The target is an ArsC family protein.

Target sequence: MNIQIFGTKKSFDTKKAQRYFKERRIKFQFIDLKEKGMSKGELESVMRCVGGIDGVLDRDAKDQDTVALITYLAESQKFEKLLENQQVLREPIVRNGRQATVGYQPDVWKGWE

Starting nanobody: QVQLVESGGGMVQPGGSLRLSCAASGFTFSKRFISWVRRAPGKGPEWVSTILPDGIEKYYADSVKGRFTISRDNAKNTLYLQMNSLKPEDTALYYCARFTKSEDLRGPQPHWGQGTQVTVSS

Modelled complex:
């Protein structure tokens, strides 16, 4: 298993995800999105797992202007804007190699072994 | 109270030009991205162009790139769309739009005016 958890320290669900893996003694890397964003490759990989932009965009994020911008740009322009504005990503994003989930998904993680 | 008032539409021959204006009030125009959206007869809304608050970062639909130019004057709270080399396919009701979160719906929702008609025909 190669677990990475992307989120912010203030997110309740991000903290729950870290606790899930800690309690099961599964090593993971926490990436604080306020300090370091996902790379292009990482975000592309997650999007392939969860149904593209609709799977990763937090429609209820505080920054509603950015959510609107991304939602209403042409499809070819959305990804770059999302990559530049990761404050509108849903949390947590959890990767295990080429697998990924968005949100608190313990039933999925249980199957990862 | 948020208001967006579009103007400058009209009838024009193919290849002609028009300049649309949108007067904004009731919000801090200079801090918001604003968009042009159009609705052709029998079709749903089509995004045309967006300009960010600084007036420098601009985006266009592929169908209008190189022909349309979006701009803004933050001192006058006015958005513009310069439309050149107009085609019959550009015939539509043009709206300027701002997007805000609705209390009752998920995600940002459009707010726009009554629109201004652009008709491109021989």
């Amino acid at each position: 298993m190669n677990i990475q958890i992307f989120g912010t320290k203030k997110s309740f669900d991000t903290k729950k995800a870290q606790r899930y893996f800690k309690e099961r003694r599964i090593k993971f890397q926490f990436i604080d999105l306020k300090e370091k964003g996902m790379s292009k490759g990482e975000l592309e990989s997650v999007m392939r797992c969860v149904g593209g932009i609709d799977g990763v965009l937090d429609r209820d994020a505080k920054d509603q202007d950015t959510v609107a911008l991304i939602t209403y740009l042409a499809e070819s322009q959305k990804f770059e804007k999302l990559l530049e504005n990761q404050q509108v990503l849903r949390e947590p994003i959890v990767r295990n190699g080429r697998q990924a989930t968005v949100g608190y998904q313990p039933d999925v993680w249980k199957g990862w072994e | 109270q948020v208001q967006l008032v579009e103007s400058g539409g009209g009838m024009v021959q193919p290849g002609g030009s028009l300049r649309l204006s949108c007067a904004a009030s009731g919000f801090t125009f200079s801090k918001r991205f604003i968009s042009w959206v159009r609705r052709a007869p029998g079709k749903g809304p089509e995004w045309v162009s967006t300009i960010l608050p600084d007036g420098i970062e601009k985006y266009y639909a592929d169908s209008v790139k190189g022909r349309f130019t979006i701009s803004r004057d933050n001192a006058k709270n006015t958005l513009y769309l310069q439309m050149n080399s107009l085609k019959p396919e550009d015939t539509a009701l043009y709206y300027c739009a701002r997007f805000t979160k609705s209390e009752d719906l998920r995600g940002p929702q459009p707010h726009w005016g009554q629109g201004t008609q652009v008709t491109v025909s021989s």

Numbering is sequential along each chain. The site is largely helical, with target Val67, Ala68, Leu69 and Tyr72 forming a hydrophobic patch bordered by Arg59, Asp60, Asp65 and Lys81. Every structure and outcome here is computed, and none is measured. Each design mutates the parent, the best binder so far.

Problem: Would Asp104→Arg hurt the binder's grip on the target?

Solution: No, predicted binding holds steady, and the parent stays. Neither side chain makes a lasting target contact from this CDR3 position, which may explain why reversing the charge matters little.

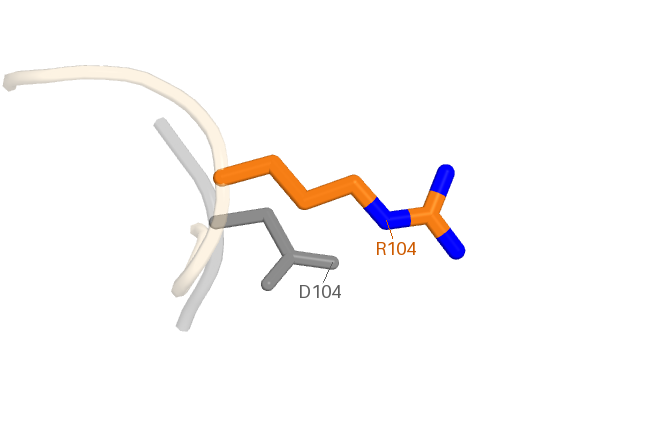
Asp104→Arg, old side chain gray and new orange, with no target residue (blue in other close-ups) near enough to draw. Only one of the repeated predictions is pictured each time, with dashes for its possible hydrogen bonds; a bond that most other predictions lack is treated as absent in the text.

Problem: Does the Arg32→Tyr, Gln109→Tyr design gain or lose affinity?

Solution: It is predicted to lose a great deal, and cannot be placed reliably. In CDR1, neutral tyrosine cannot replace Arg32's salt bridge to target Asp65. Gln109 in CDR3 has no steady contact to lose, but either mutation could contribute.

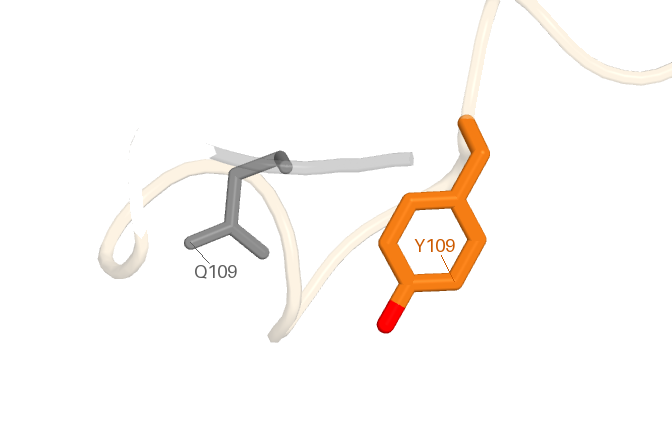
Gln109→Tyr, overlaid on the parent's pose, with no target residue nearby.

Problem: Is Lys31→Asp with Gly107→Glu a gain-of-affinity pair?

Solution: No, modelled affinity falls and the pose becomes uncertain. In the parent, Lys31 in CDR1 grazes target Asp65, and Gly107 in CDR3 grazes target Arg59, Asp60 and Gln64. The new acids may be repelled by those aspartates.

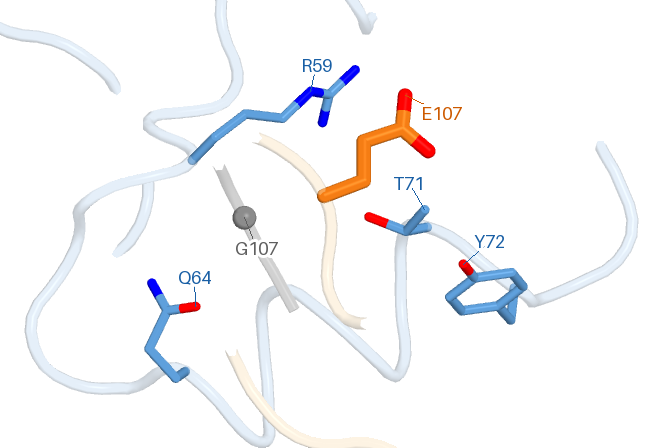
Gly107→Glu beside target Arg59, Gln64, Thr71 and Tyr72.

Problem: Is Lys101→Val predicted to improve on the parent?

Solution: No, it is a step backward, with no dependable pose. Lys101 in CDR3 forms a salt bridge with target Asp60 and rests against target Gln64. Short, uncharged valine cannot keep that bridge, which may matter in this version of the loop.

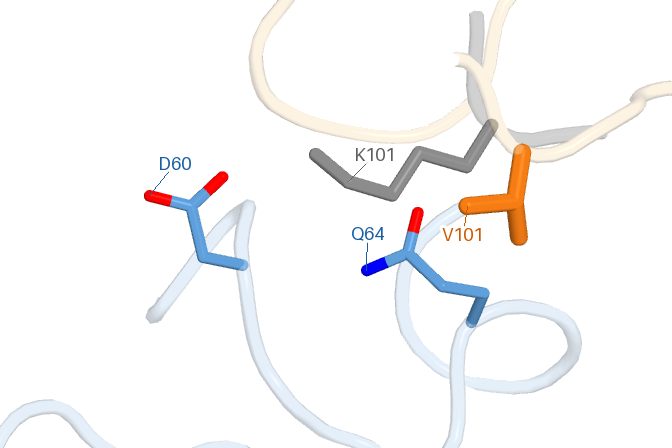
Lys101→Val beside target Asp60 and Gln64.

Problem: With Lys101→Arg and Leu105→Gly, does the binder hold on as well as before?

Solution: Yes, even better by prediction, and this becomes the parent. Arg101 still lies against target Gln64, while binder positions 101 and 106 lose their salt bridges to target Asp60. That aspartate instead hydrogen-bonds to binder Ser102 and the backbone of Gly105, where leucine had no steady contact. Ser102 also gains a backbone hydrogen bond with target Gln64. Glycine's flexibility may let CDR3 resettle, though neither mutation is tested alone.

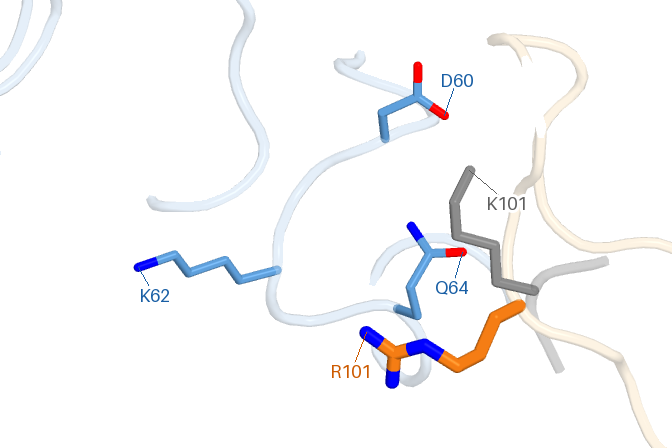
Lys101→Arg beside target Asp60, Lys62 and Gln64.

Problem: How does Phe99→Val with Pro110→Met compare with the parent in affinity?

Solution: It is predicted to fall far short, and its placement is unclear. In CDR3, Phe99 presses against target Ala68 and Tyr72, while Pro110 only brushes that tyrosine. Valine probably cannot fill the ring's space, and replacing proline may loosen the loop.

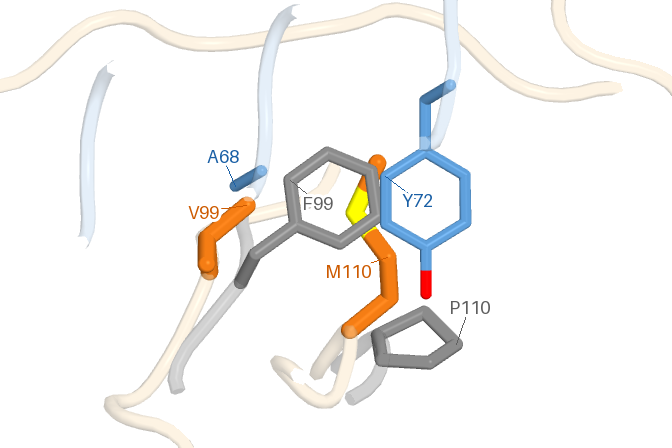
Phe99→Val and Pro110→Met beside target Ala68 and Tyr72.

Problem: Would Gly107→Asp hurt the binder's grip?

Solution: Yes, it is expected to weaken binding. Asp107 gains a salt bridge to target Arg59 and contact with target Thr71, but binder Ser102 loses its hydrogen bond and packing with target Asp60. The losses seem to outweigh the new bridge.

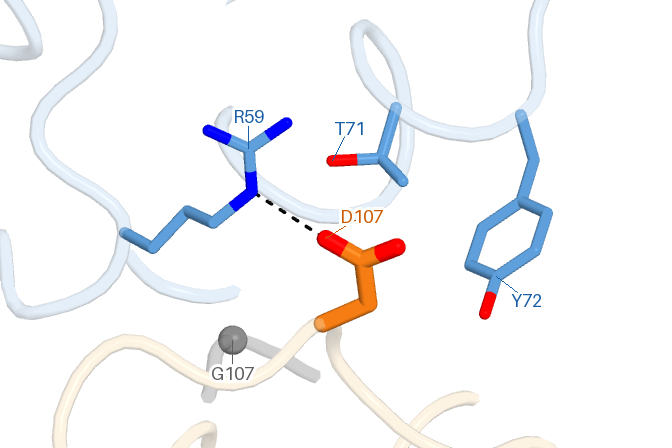
Gly107→Asp beside target Arg59, Thr71 and Tyr72.

Problem: Does the Thr50→Ser, Arg101→Ile design gain or lose affinity?

Solution: Neither; computed affinity is about the same, and the parent stays. Serine, like threonine, skims target Leu69 from CDR2. Isoleucine keeps the packing against target Gln64, suggesting that position 101 needs no charge in this parent. Binder Pro108 loses a backbone hydrogen bond to target Tyr72 without evident net cost.

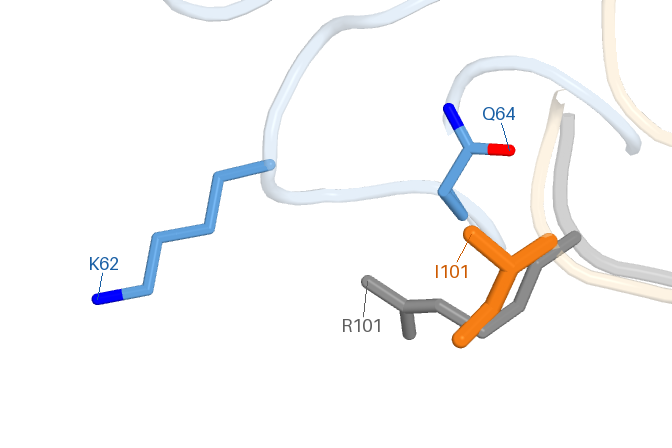
Arg101→Ile beside target Lys62 and Gln64.

Problem: Is Gly105→Glu a gain-of-affinity mutation?

Solution: No, it reduces predicted affinity. The backbone hydrogen bond to target Asp60 disappears, as do binder Ser102's bonds to target Asp60 and Gln64. A new salt bridge from Arg101 to that aspartate does not compensate. This loop arrangement appears to depend on glycine.

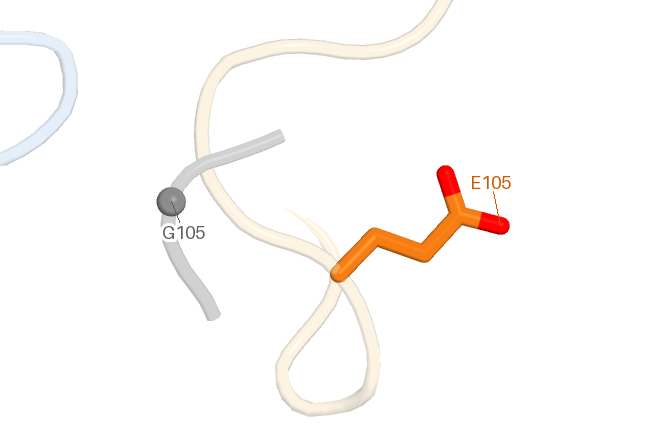
Gly105→Glu, with the parent overlaid on the new pose and no target residue nearby.

Problem: Is Arg32→Asn with Gly107→Glu predicted to be an improvement?

Solution: No, it is a large step backward, leaving the binding mode unresolved. Neutral asparagine gives up the salt bridge to target Asp65, while glutamate adds bulk near target Arg59. Their effects cannot be separated.

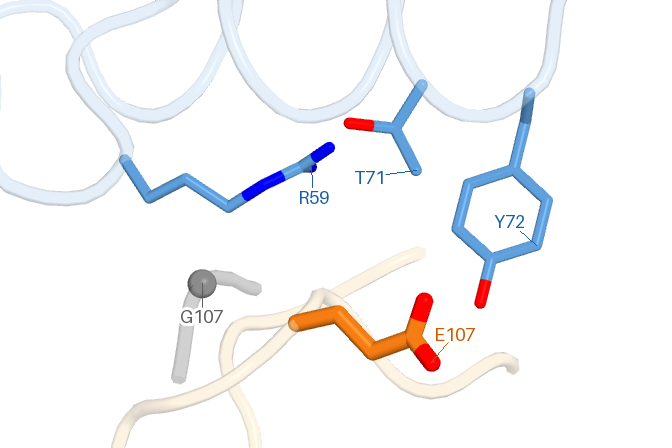
Gly107→Glu beside target Arg59, Thr71 and Tyr72.

Problem: With Leu52→Glu and Gly107→Asp, does the binder hold on as well as before?

Solution: Yes, better in the model, and both mutations are carried forward. Asp107 again engages target Arg59 and Thr71. In CDR2, Glu52 trades leucine's packing against target Leu69 for glancing contact with it and target Lys81. Binder Arg32 and Phe33 gain contacts with target Asp65, and Arg101 with target Asp60, while losses include binder Glu57's salt bridge to target Lys81. Since Asp107 alone fares worse, Glu52 makes the difference in this pairing, though its own contacts do not explain why.

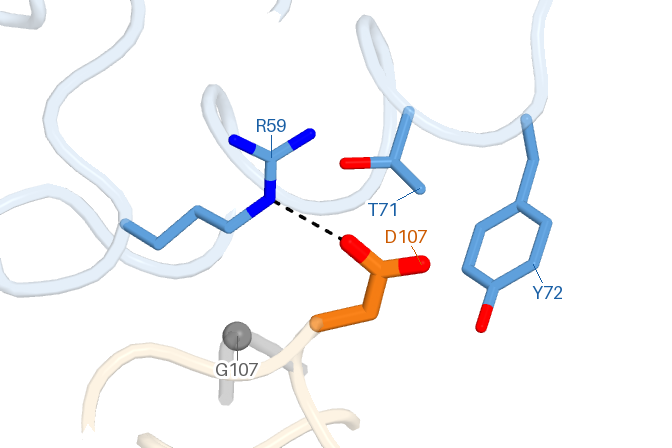
Gly107→Asp beside target Arg59, Thr71 and Tyr72.

Problem: How does Gly105→Arg with Pro108→Val compare with the parent?

Solution: Its predicted affinity falls far short, with no trustworthy pose. Pro108 sits against target Val67 and Ala68, and Gly105 now lightly touches target Arg59 and Asp60. Replacing both a rigid proline and a flexible glycine plausibly reshapes CDR3.

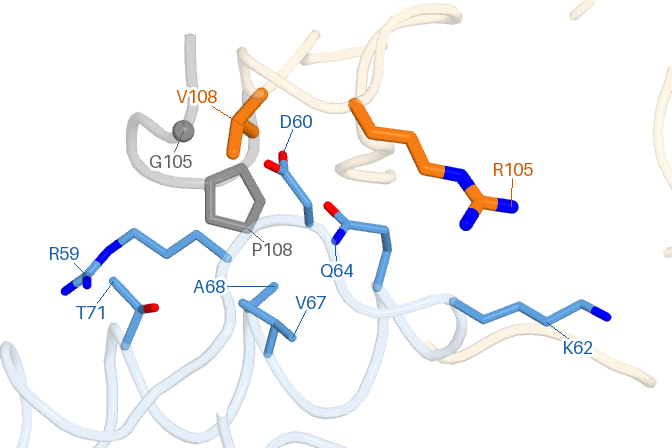
Pro108→Val and Gly105→Arg, overlaid on the parent's pose, near target Arg59, Asp60, Val67 and Ala68.

Problem: Would Arg32→Ser with Ser102→Asn hurt the binder's grip?

Solution: Yes, modelled binding weakens sharply, and no clear pose emerges. Arg32's packing and salt bridge with target Asp65 are beyond a small serine, whereas Ser102 only grazes target Asp60 and Gln64. Every design lacking Arg32 fares badly, though each carries a second mutation.

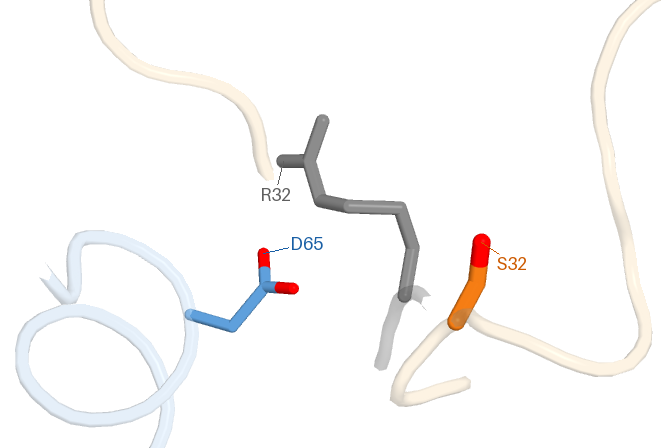
Arg32→Ser beside target Asp65.

Problem: Does the Tyr59→Ala design gain or lose affinity?

Solution: It is predicted to lose heavily, and its position becomes uncertain. This CDR2 tyrosine lies against target Leu69, Leu73 and Lys81 and hydrogen-bonds to the lysine. Alanine offers neither ring nor hydroxyl, which probably accounts for the loss.

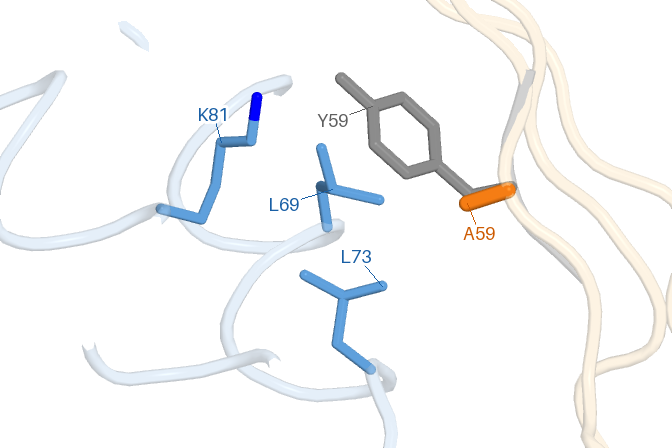
Tyr59→Ala, overlaid on the parent's pose, beside target Leu69, Leu73 and Lys81.

Problem: In the current parent, is Asp104→Arg a gain-of-affinity mutation?

Solution: Yes, predicted affinity improves, and it is kept. Unlike aspartate, Arg104 just reaches target Asp60, while binder Arg32 and Arg101 lose packing against target Asp65 and Asp60, respectively. These contacts explain little. Charge attraction may help, but the earlier neutral result suggests that any benefit depends on the other mutations.

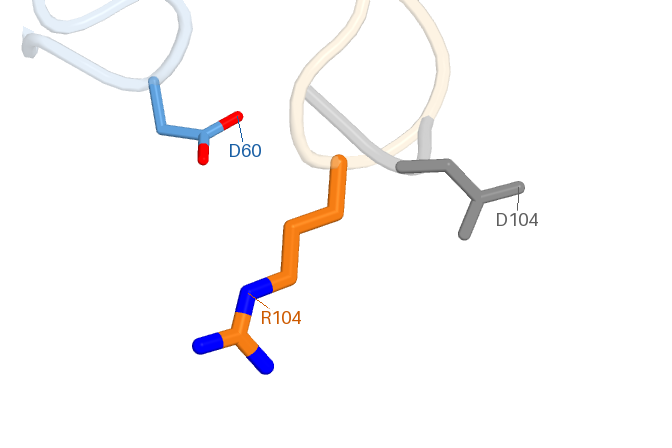
Asp104→Arg beside target Asp60.

Problem: Is Phe33→Lys with Pro108→Ser predicted to be an improvement?

Solution: No, it is a major setback, without a convincing pose. Phe33 in CDR1 covers target Asp65 and Leu69 and makes a backbone hydrogen bond with the former, while Pro108 meets target Val67 and Ala68. Polar replacements probably suit this largely hydrophobic surface poorly.

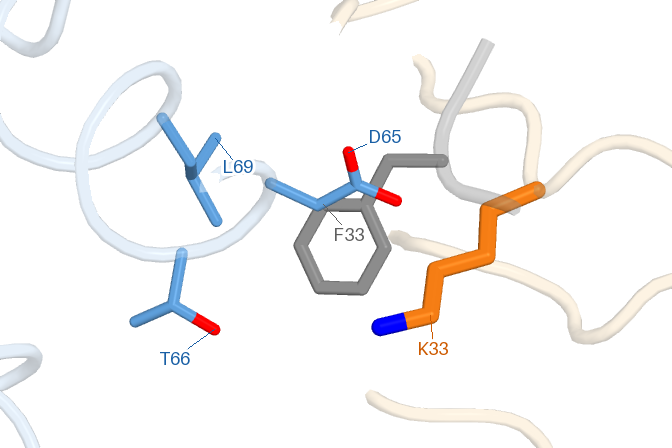
Phe33→Lys beside target Asp65, Thr66 and Leu69.

The best design carries Leu52→Glu, Lys101→Arg, Asp104→Arg, Leu105→Gly and Gly107→Asp. It is predicted to bind far better than the starting nanobody, with moderate confidence in its interface.

Final sequence: QVQLVESGGGMVQPGGSLRLSCAASGFTFSKRFISWVRRAPGKGPEWVSTIEPDGIEKYYADSVKGRFTISRDNAKNTLYLQMNSLKPEDTALYYCARFTRSERGRDPQPHWGQGTQVTVSS

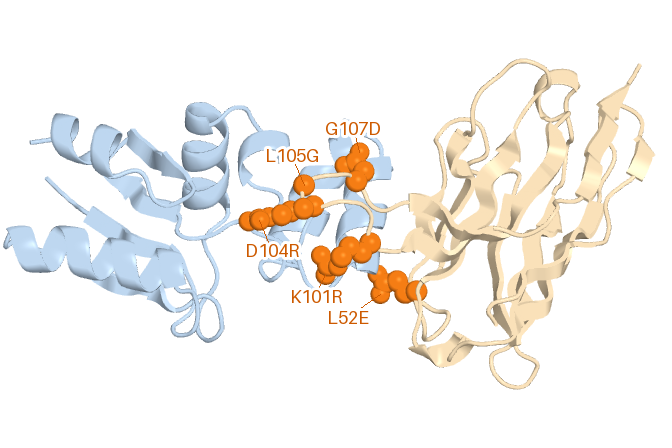
The final complex, target pale blue and binder pale orange, with mutated side chains as orange spheres.

The predictions favor a binder that covers the target's hydrophobic patch with rings: Phe33, Trp47, Tyr59, Phe99 and Pro108. Of these, only Tyr59, which also hydrogen-bonds to target Lys81, is tested alone, and Trp47 is never varied. At the edges, they favor Arg32 opposite target Asp65, and Asp107 opposite target Arg59 when Glu52 accompanies it.

Near target Asp60 and Gln64, they favor glycine at binder position 105, a side chain that packs well at 101 and, in the final loop, arginine at 104. They argue against shrinking the aromatic residues, making the hydrophobic contacts polar, or adding a salt bridge at the expense of the loop's hydrogen bonds.